Side-chain preferences of a minibinder against a Crocosphaera calcium-binding protein

A phenylalanine on one strand of the target, a calcium-binding protein from Crocosphaera, marked the place where both helices of a 64-residue minibinder came to rest. Nearby, the binder's N-terminal strand paired with a target strand through backbone hydrogen bonds. All structures and effects described here were predicted computationally, and none was tested by experiment.

Target sequence: MVGDFNGDGRDDIIGFGFNDVQISFSNADGTFSEAQVADIGAEGSSNFTVNSGGWTSQDQYPRAVADIDGDGRDDIIGFGQDSIFYALSEGDGSFTESEILNLEGASNFTIGAGGWTRQGQFPRFLDDINGDDKADIVGFGSESVFAALA

Starting binder: MRQYPYVLNANFDEIFSNPEDQRLMYSYAEKIKVMVKNREKLSDKEKDELLETVKEFIRIYLRR

Structure prediction before any mutation:
């Protein structure tokens, strides 16, 4: 998965392992730094991995990267069973503690709050739709496109 | 923020008064339906095109 996690305008590489998240930063000469473990919030918090939060597959519990607070750095977003979780990039390979992204109303692009059971059937994406430089959520349903705008 | 549905099979003549917006919405909705139906066969470029088409579709709704 690729995104700009230090805000330097070049896409970096992020990987979600069984126990940790790893980042390799892109250098100006086109090489990549050695992969480092991302520090995600307080010890023992969910970190978007199989063994810390039950993030078992992209099809069931998709993770995405996008700039959700508009600071020019991509962040981590995960679509869980009942809630969407996010962790904000701090620019150095560390992230804030994962938090719940609150949506108004009963639907929130998750299995329990909208029937978003599989990414392959009902895909979800993040991108800036309304031009405010913050990622919005877009989901493809059977008869509608759904969006939540930041 | 709130999840909102943007219906693909709608009578855009009843939703939009601008004839050009009506035409664009029918064109974009058809393109989205076709591309989503074939989404597992889309190239990376075609996936980018689908997302841009969806963004334009939503933007026309927002400016109505």
């Amino acid at each position: 998965m690729v995104g700009d996690f230090n805000g330097d305008g070049r896409d970096d590489i992020i990987g979600f392992g069984f126990n940790d998240v790893q980042i390799s930063f892109s250098n100006a000469d086109g090489t990549f730094s050695e992969a480092q473990v991302a520090d995600i919030g307080a010890e023992g918090s969910s970190n978007f991995t199989v063994n810390s939060g039950g993030w078992t597959s992209q099809d069931q519990y998709p993770r995405a990267v996008a700039d959700i607070d508009g600071d020019g750095r991509d962040d981590i977003i995960g679509f869980g069973q009942d809630s969407i979780f996010y962790a904000l990039s701090e620019g150095d390979g560390s992230f804030t503690e994962s938090e719940i992204l609150n949506l108004e109303g009963a639907s929130n692009f998750t299995i329990g709050a909208g029937g978003w059971t599989r990414q392959g059937q009902f895909p979800r994406f993040l991108d800036d739709i309304n031009g405010d430089d913050k990622a919005d959520i877009v989901g493809f349903g059977s008869e509608s496109v759904f969006a939540a705008l930041a | 923020m709130r999840q909102y549905p943007y219906v693909l099979n709608a009578n855009f003549d009843e939703i939009f008064s601008n004839p050009e917006d009506q035409r664009l919405m029918y064109s974009y909705a058809e393109k989205i339906k076709v591309m989503v139906k074939n989404r597992e066969k889309l190239s990376d470029k075609e996936k980018d095109e689908l997302l841009e088409t969806v963004k334009e579709f939503i933007r026309i709704y927002l400016r109505r």

The phenylalanine, target F140, lay against binder residues V36, L50 and V54, while the strand pairing ran from target E143 to A147. Each mutant was made from the best design at that point, called the parent, and was compared with it.

The first mutation, R39->Y, replaced an arginine in the binder's first helix that hydrogen-bonded to the backbone of target G120 and Q121 and lay against Q121 and P123. The mutant ranked about level with the parent and was not kept. The binder adopted a different pose, in which the tyrosine touched only P123, so the comparison involved more than a local exchange of side chains.

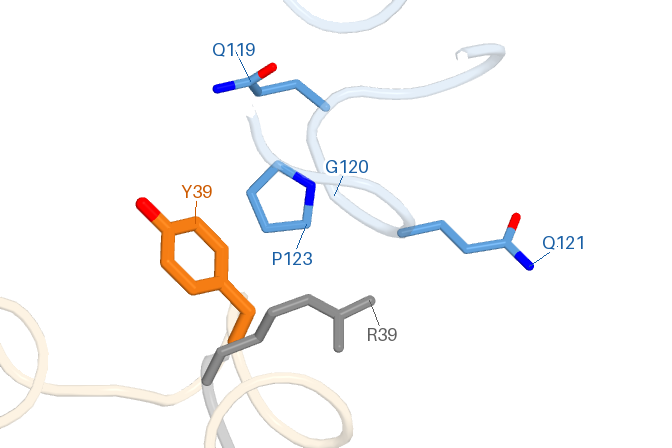
R39->Y near target G120, Q121 and P123, with the old side chain in gray, the new one in orange and target residues in blue. Here and below, any dashes link polar atoms that lie close in one sampled model; some don't hold up in repeat predictions, and the text doesn't count them.

In the second helix, V54->W put a large indole in place of a valine that contacted target F140 and V145. This mutation was predicted to impair binding. No reliable pose emerged from which to read new contacts, although a lack of room for tryptophan between helix and target was a plausible cause.

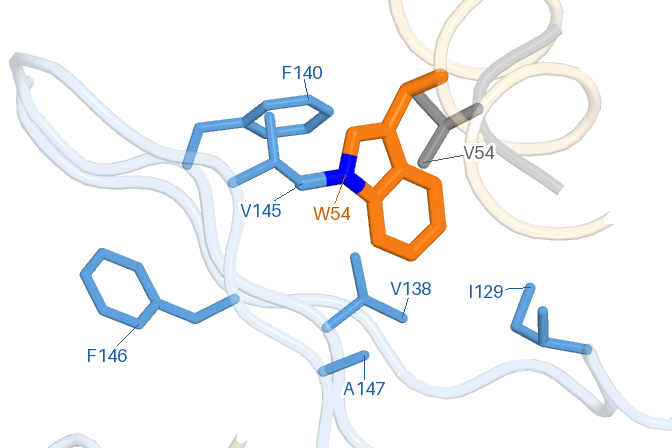
V54->W with target V138, F140 and V145.

Near the end of that helix, L62->Y altered a leucine resting on target L149. The mutant ranked worse, and the parent stood. The binder could not be placed with confidence, so any poor fit of the larger, more rigid aromatic side chain remained conjecture.

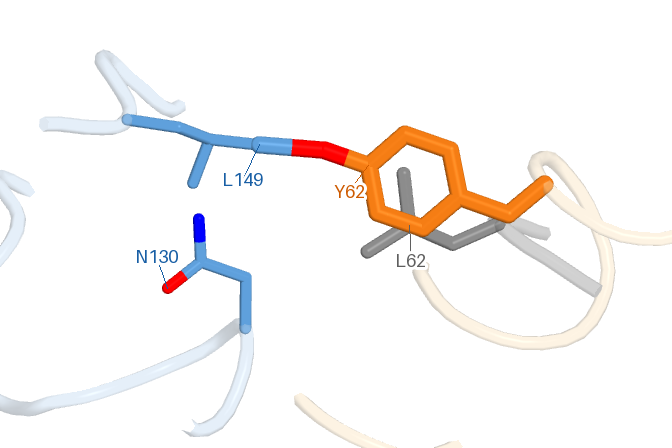
L62->Y beside target N130 and L149.

The mutation L8->F fell in the loop after the binder's strand, where leucine touched target E143 and S144 and shared a backbone hydrogen bond with E143. Phenylalanine was predicted to impair binding. The geometry of this complex was also uncertain; the ring may have been too bulky for the end of the paired strands.

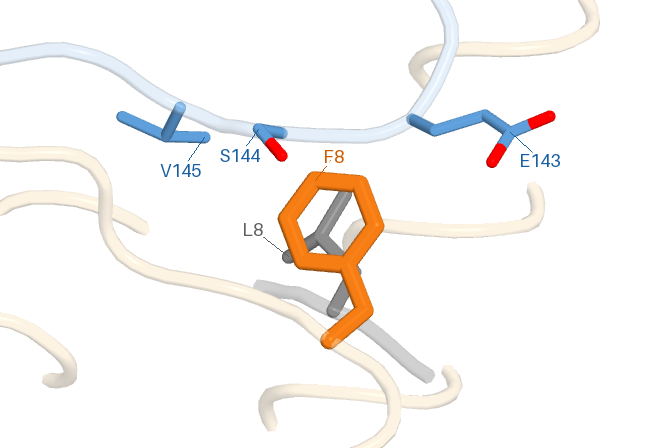
L8->F alongside target E143, S144 and V145.

With L62->I, the binder leucine on target L149 was exchanged for its isomer. The ranking hardly moved, and leucine was retained. Isoleucine still reached L149, and binder I58 gained a contact with target V145. Taken with the tyrosine result, this suggested that aliphatic character and moderate size mattered more here than the position of the branch.

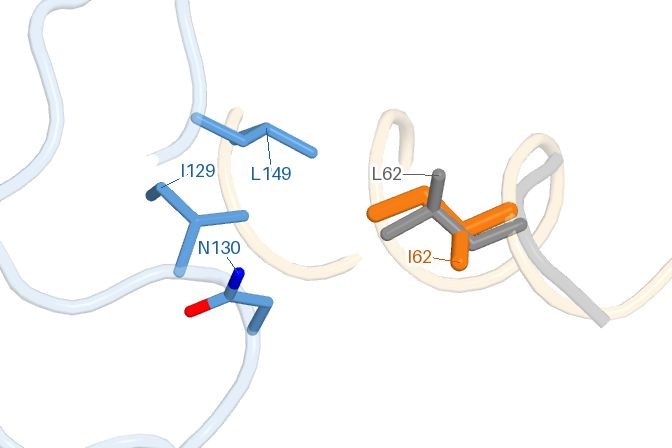
L62->I with target I129, N130 and L149.

L50->W enlarged a second-helix residue that leaned on target F140. Predicted binding was essentially unchanged, and the mutation was not carried forward. Tryptophan kept the contact with F140 while binder V36 lost its own, so the larger ring may simply have traded one hydrophobic contact for another.

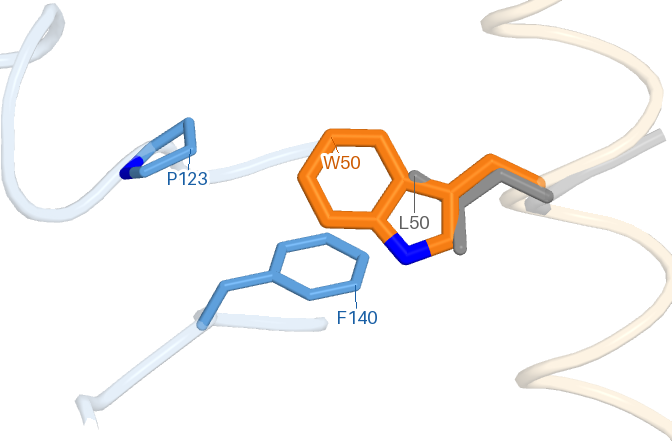
L50->W near target P123 and F140.

V54->G removed the binder side chain that lay against target F140 and V145. This mutant ranked far better and became the parent. Glycine only grazed F140, but binder I32 now reached target V145, L51 reached F125 and M1 reached L101, while binder K55 lost its contact with I129. Glycine usually destabilizes a helix, so the gain probably came from letting the surrounding residues settle more closely onto the target. Crowding at this position would also account for the tryptophan result.

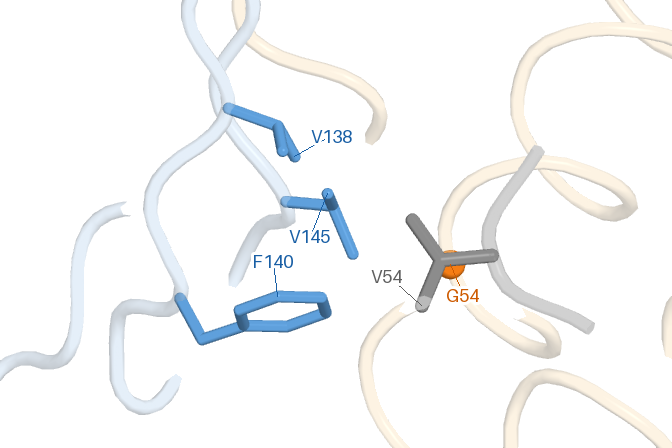
V54->G facing target V138, F140 and V145.

In the new parent, binder R39 touched target Q121 and hydrogen-bonded to its backbone; R39->L substituted a shorter, nonpolar side chain. The change was predicted to impair binding. Leucine contacted target G120, Q121 and P123, but the hydrogen bond disappeared and the pose shifted. Binder M1 lost its hold on target L101, L103 and E104, and binder R2 approached the like charge of target K134. The penalty may have come from this wider rearrangement, despite new contacts made by binder Q3 and Y4.

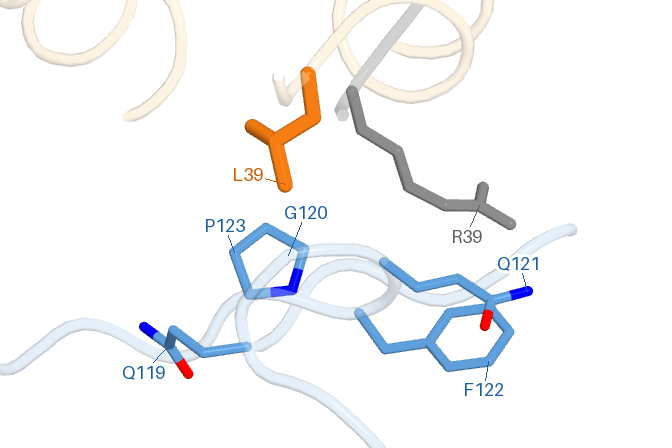
R39->L beside target G120, Q121 and P123.

Within the binder's strand, P5->T replaced a proline that sat on target F146. The mutant ranked better, and threonine was carried forward with G54. The F146 contact persisted, binder R2 gained a backbone hydrogen bond with target L149, and M1 reached target D136 and I137. In exchange, binder Q3 left target F109 and F146, and Y6 left A147. Proline restricts the backbone and lacks an amide hydrogen, whereas threonine favors extended conformations, so the strand probably paired more readily.

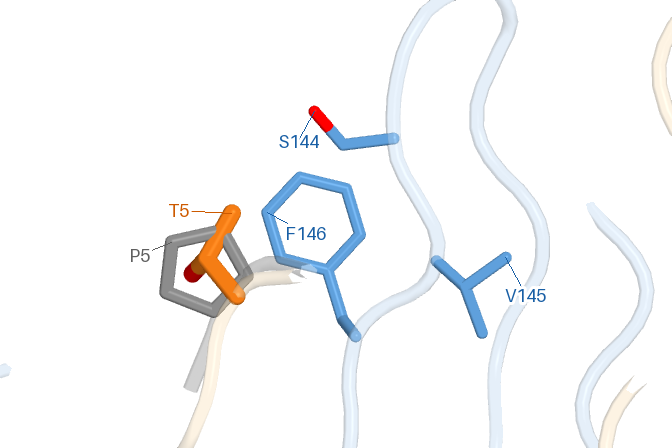
P5->T with target S144, V145 and F146.

R2->I placed a branched hydrophobic residue at the start of the binder's strand, where arginine lay along target E104 and paired with the backbone of L149. It ranked far worse than the parent. The backbone bond survived, but the contact with E104 did not; binder M1 also lost target L103, and Q3 rearranged. A nonpolar side chain may have been poorly suited to a position beside an acidic residue, or its branching may have disturbed its neighbors.

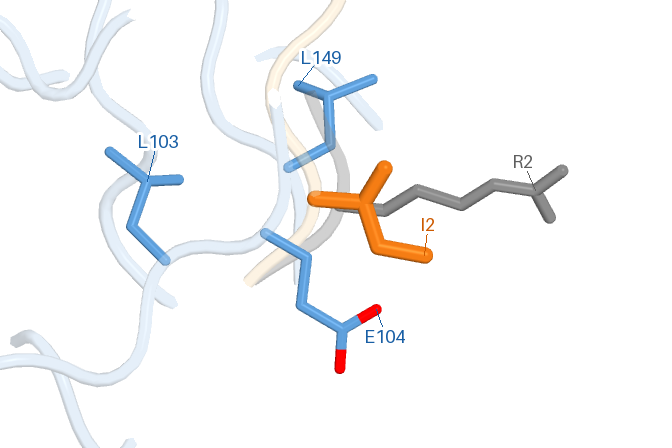
R2->I near target L103, E104 and L149.

At the same position, R2->K preserved the positive charge next to target E104. No appreciable change in binding was predicted, and arginine stayed. Lysine retained the backbone bond with L149 and, like isoleucine, gave up the E104 contact. Loss of that contact alone was therefore unlikely to explain the isoleucine penalty.

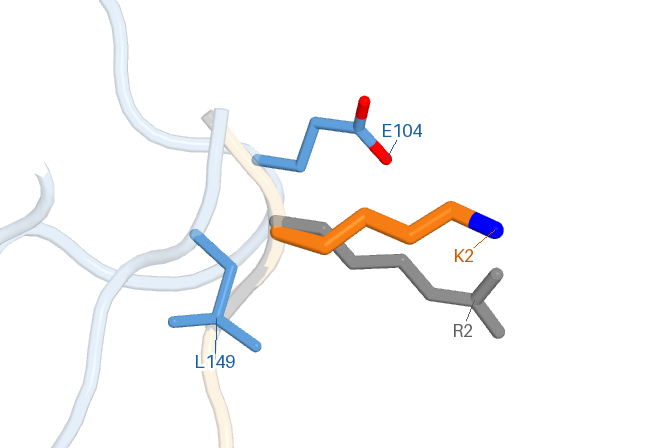
R2->K with target E104 and L149.

Q3->F replaced a binder glutamine that touched target L103 and hydrogen-bonded to N108 and to the backbone of E104 and A106. The substitution was predicted to impair binding. The ring spread across target L103, G105, S107, F109 and F146, and a bond between backbones formed with E104, but the glutamine's hydrogen bonds were gone. Binder M1 also withdrew from target L103, I137 and A150. The broader contact apparently did not repay these losses.

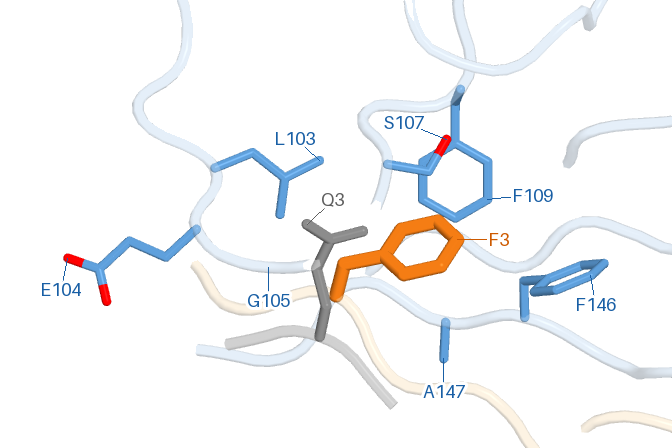
Q3->F among target L103, G105, S107, F109 and F146.

L8->Q introduced a polar amide at the binder loop position that lay against target E143 and S144. The mutant ranked worse. Glutamine kept those contacts and the backbone bond with E143, so the local contacts did not explain the result; farther away, binder Q3 rearranged and M1 lost target A150. Since phenylalanine had also fared poorly, the position may have preferred a medium-sized aliphatic residue.

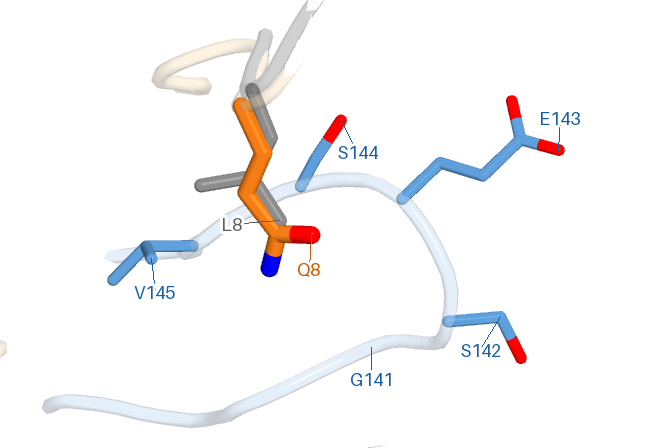
L8->Q beside target S142, E143 and S144.

R39->Y was then made in the parent carrying G54 and T5, where the arginine still touched target Q121 and bonded to its backbone. Here it was predicted to improve binding, and the mutant became the parent. Tyrosine lay against target G120, P123 and F125. Binder V36 gained contact with target F140, while binder K47 lost contact with F125. An aromatic ring stacks well on proline and phenylalanine, which may explain an advantage that leucine had not offered. The same mutation had been neutral in the starting design, so its value evidently depended on the rest of the binder.

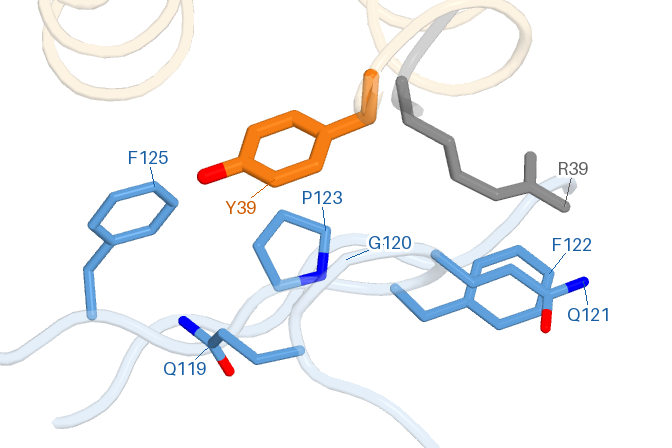
R39->Y with target G120, Q121, P123 and F125.

T5->I exchanged the binder threonine on target F146 for a larger, nonpolar residue with similar branching. Isoleucine ranked worse and was not kept. It still touched F146, but binder Q3 lost its side-chain hydrogen bonds to target E104 and N108, bonding to E104 through its backbone instead. Both residues favor strands, so threonine's smaller size or its hydroxyl probably mattered as well.

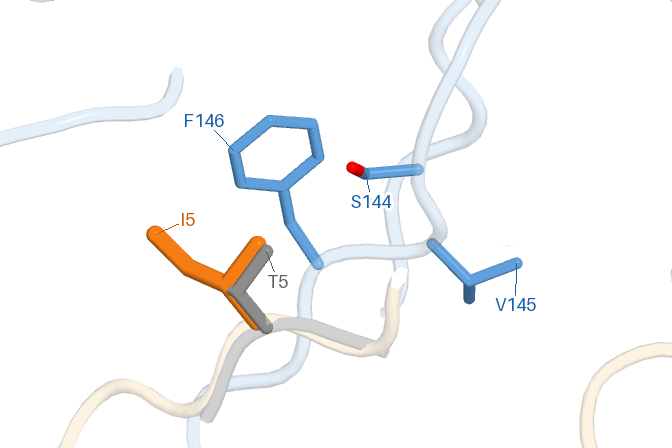
T5->I alongside target S144, V145 and F146.

R2->Q removed the charge from a binder arginine that, in this parent, formed a salt bridge with target E104. Mutant and parent ranked about equally, and the parent was retained. Glutamine kept only the backbone bond with target L149. The salt bridge thus appeared dispensable, and what the tolerated residues shared was a long, flexible side chain with a polar end.

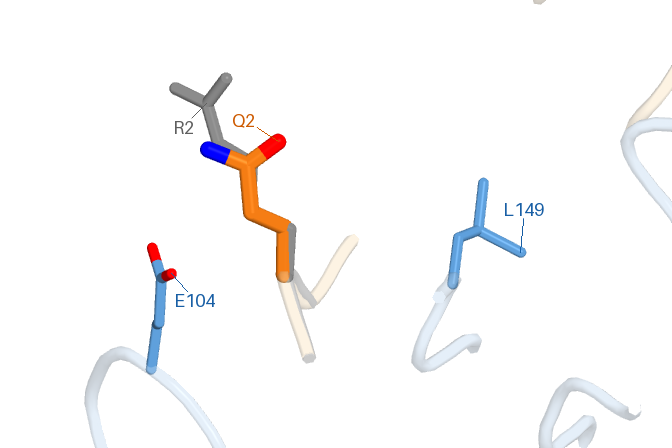
R2->Q near target E104 and L149.

At the end of the binder's strand, V7->D put an acidic group in place of a valine that only brushed target E143 and S144. The predicted effect on binding was negligible, and valine stayed. Aspartate remained just as peripheral, although binder N9 gained a hydrogen bond to E143. Such marginal contact probably explained why a negative charge was tolerated near a glutamate.

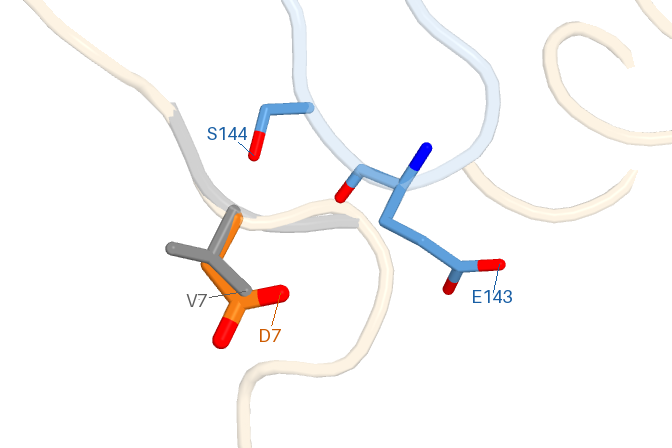
V7->D beside target E143 and S144.

L51->V shortened a leucine in the second helix that rested on target F125. This mutation was predicted to impair binding severely. Valine still touched F125, while binder I58 gained target V138, M1 lost A150, and Q3 lost its side-chain bonds to the backbone of E104 and A106. These shifts did not clearly account for so large an effect, but valine's shorter reach and lower helix propensity may both have contributed.

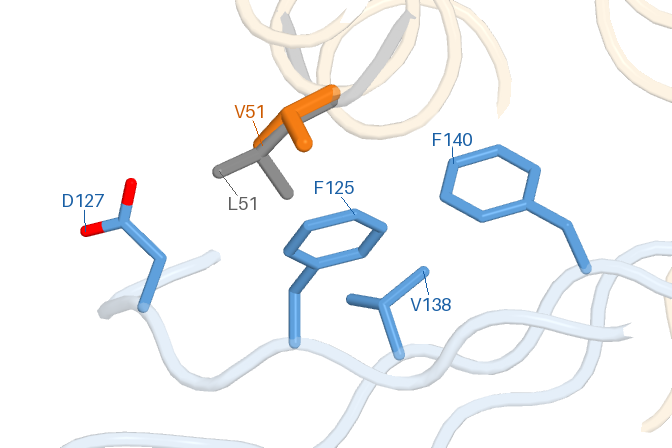
L51->V with target F125, D127, V138 and F140.

In the first helix, I32->R introduced a charge where isoleucine contacted target F140 and V145. The mutant ranked far worse. Arginine stayed against F140 and hydrogen-bonded to the backbone of target G141, but lost V145. New contacts from binder E40, K55 and I58 did not make up the difference, most likely because burying a charged group against this hydrophobic surface was costly.

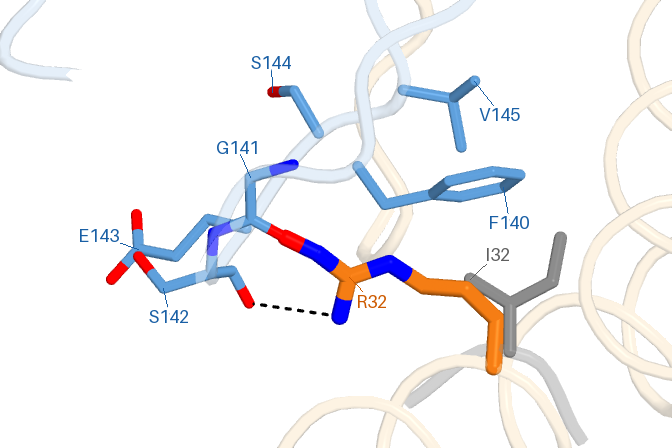
I32->R near target F140, G141 and V145.

The best design of the series carried P5->T + R39->Y + V54->G. It ranked far better than the starting binder, and its interface was predicted with confidence.

Final binder: MRQYTYVLNANFDEIFSNPEDQRLMYSYAEKIKVMVKNYEKLSDKEKDELLETGKEFIRIYLRR

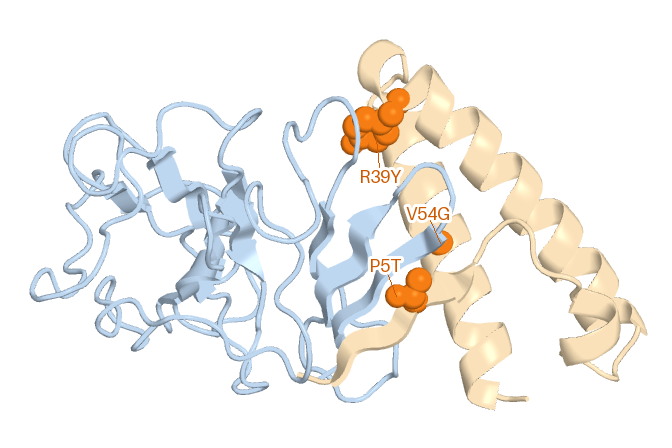
The final complex, with the target in pale blue, the binder in pale orange and the P5->T + R39->Y + V54->G positions as orange spheres.

Overall, the predictions favored a binder whose helices fitted closely over the hydrophobic surface formed by target P123, F125, F140 and V145. On the binder, this meant a nonpolar isoleucine at position 32, a full-length leucine at 51 and glycine at 54, where leaving space appeared to help the neighbors make contact. With G54 and T5 in place, tyrosine was preferred at 39. Position 50 accepted leucine or tryptophan, and position 62 either leucine or isoleucine.

The other part of the predicted interface rested on backbone pairing with target E143 to L149. Here the favored binder had a flexible polar residue at position 2, a hydrogen-bonding glutamine at 3, threonine at 5 and leucine at 8, while position 7 tolerated a charge. The predictions argued most strongly against isoleucine at 2, arginine at 32 and valine at 51. They also disfavored the aromatic residues tried at 3, 8, 54 and 62, proline or isoleucine at 5, glutamine at 8 and leucine at 39.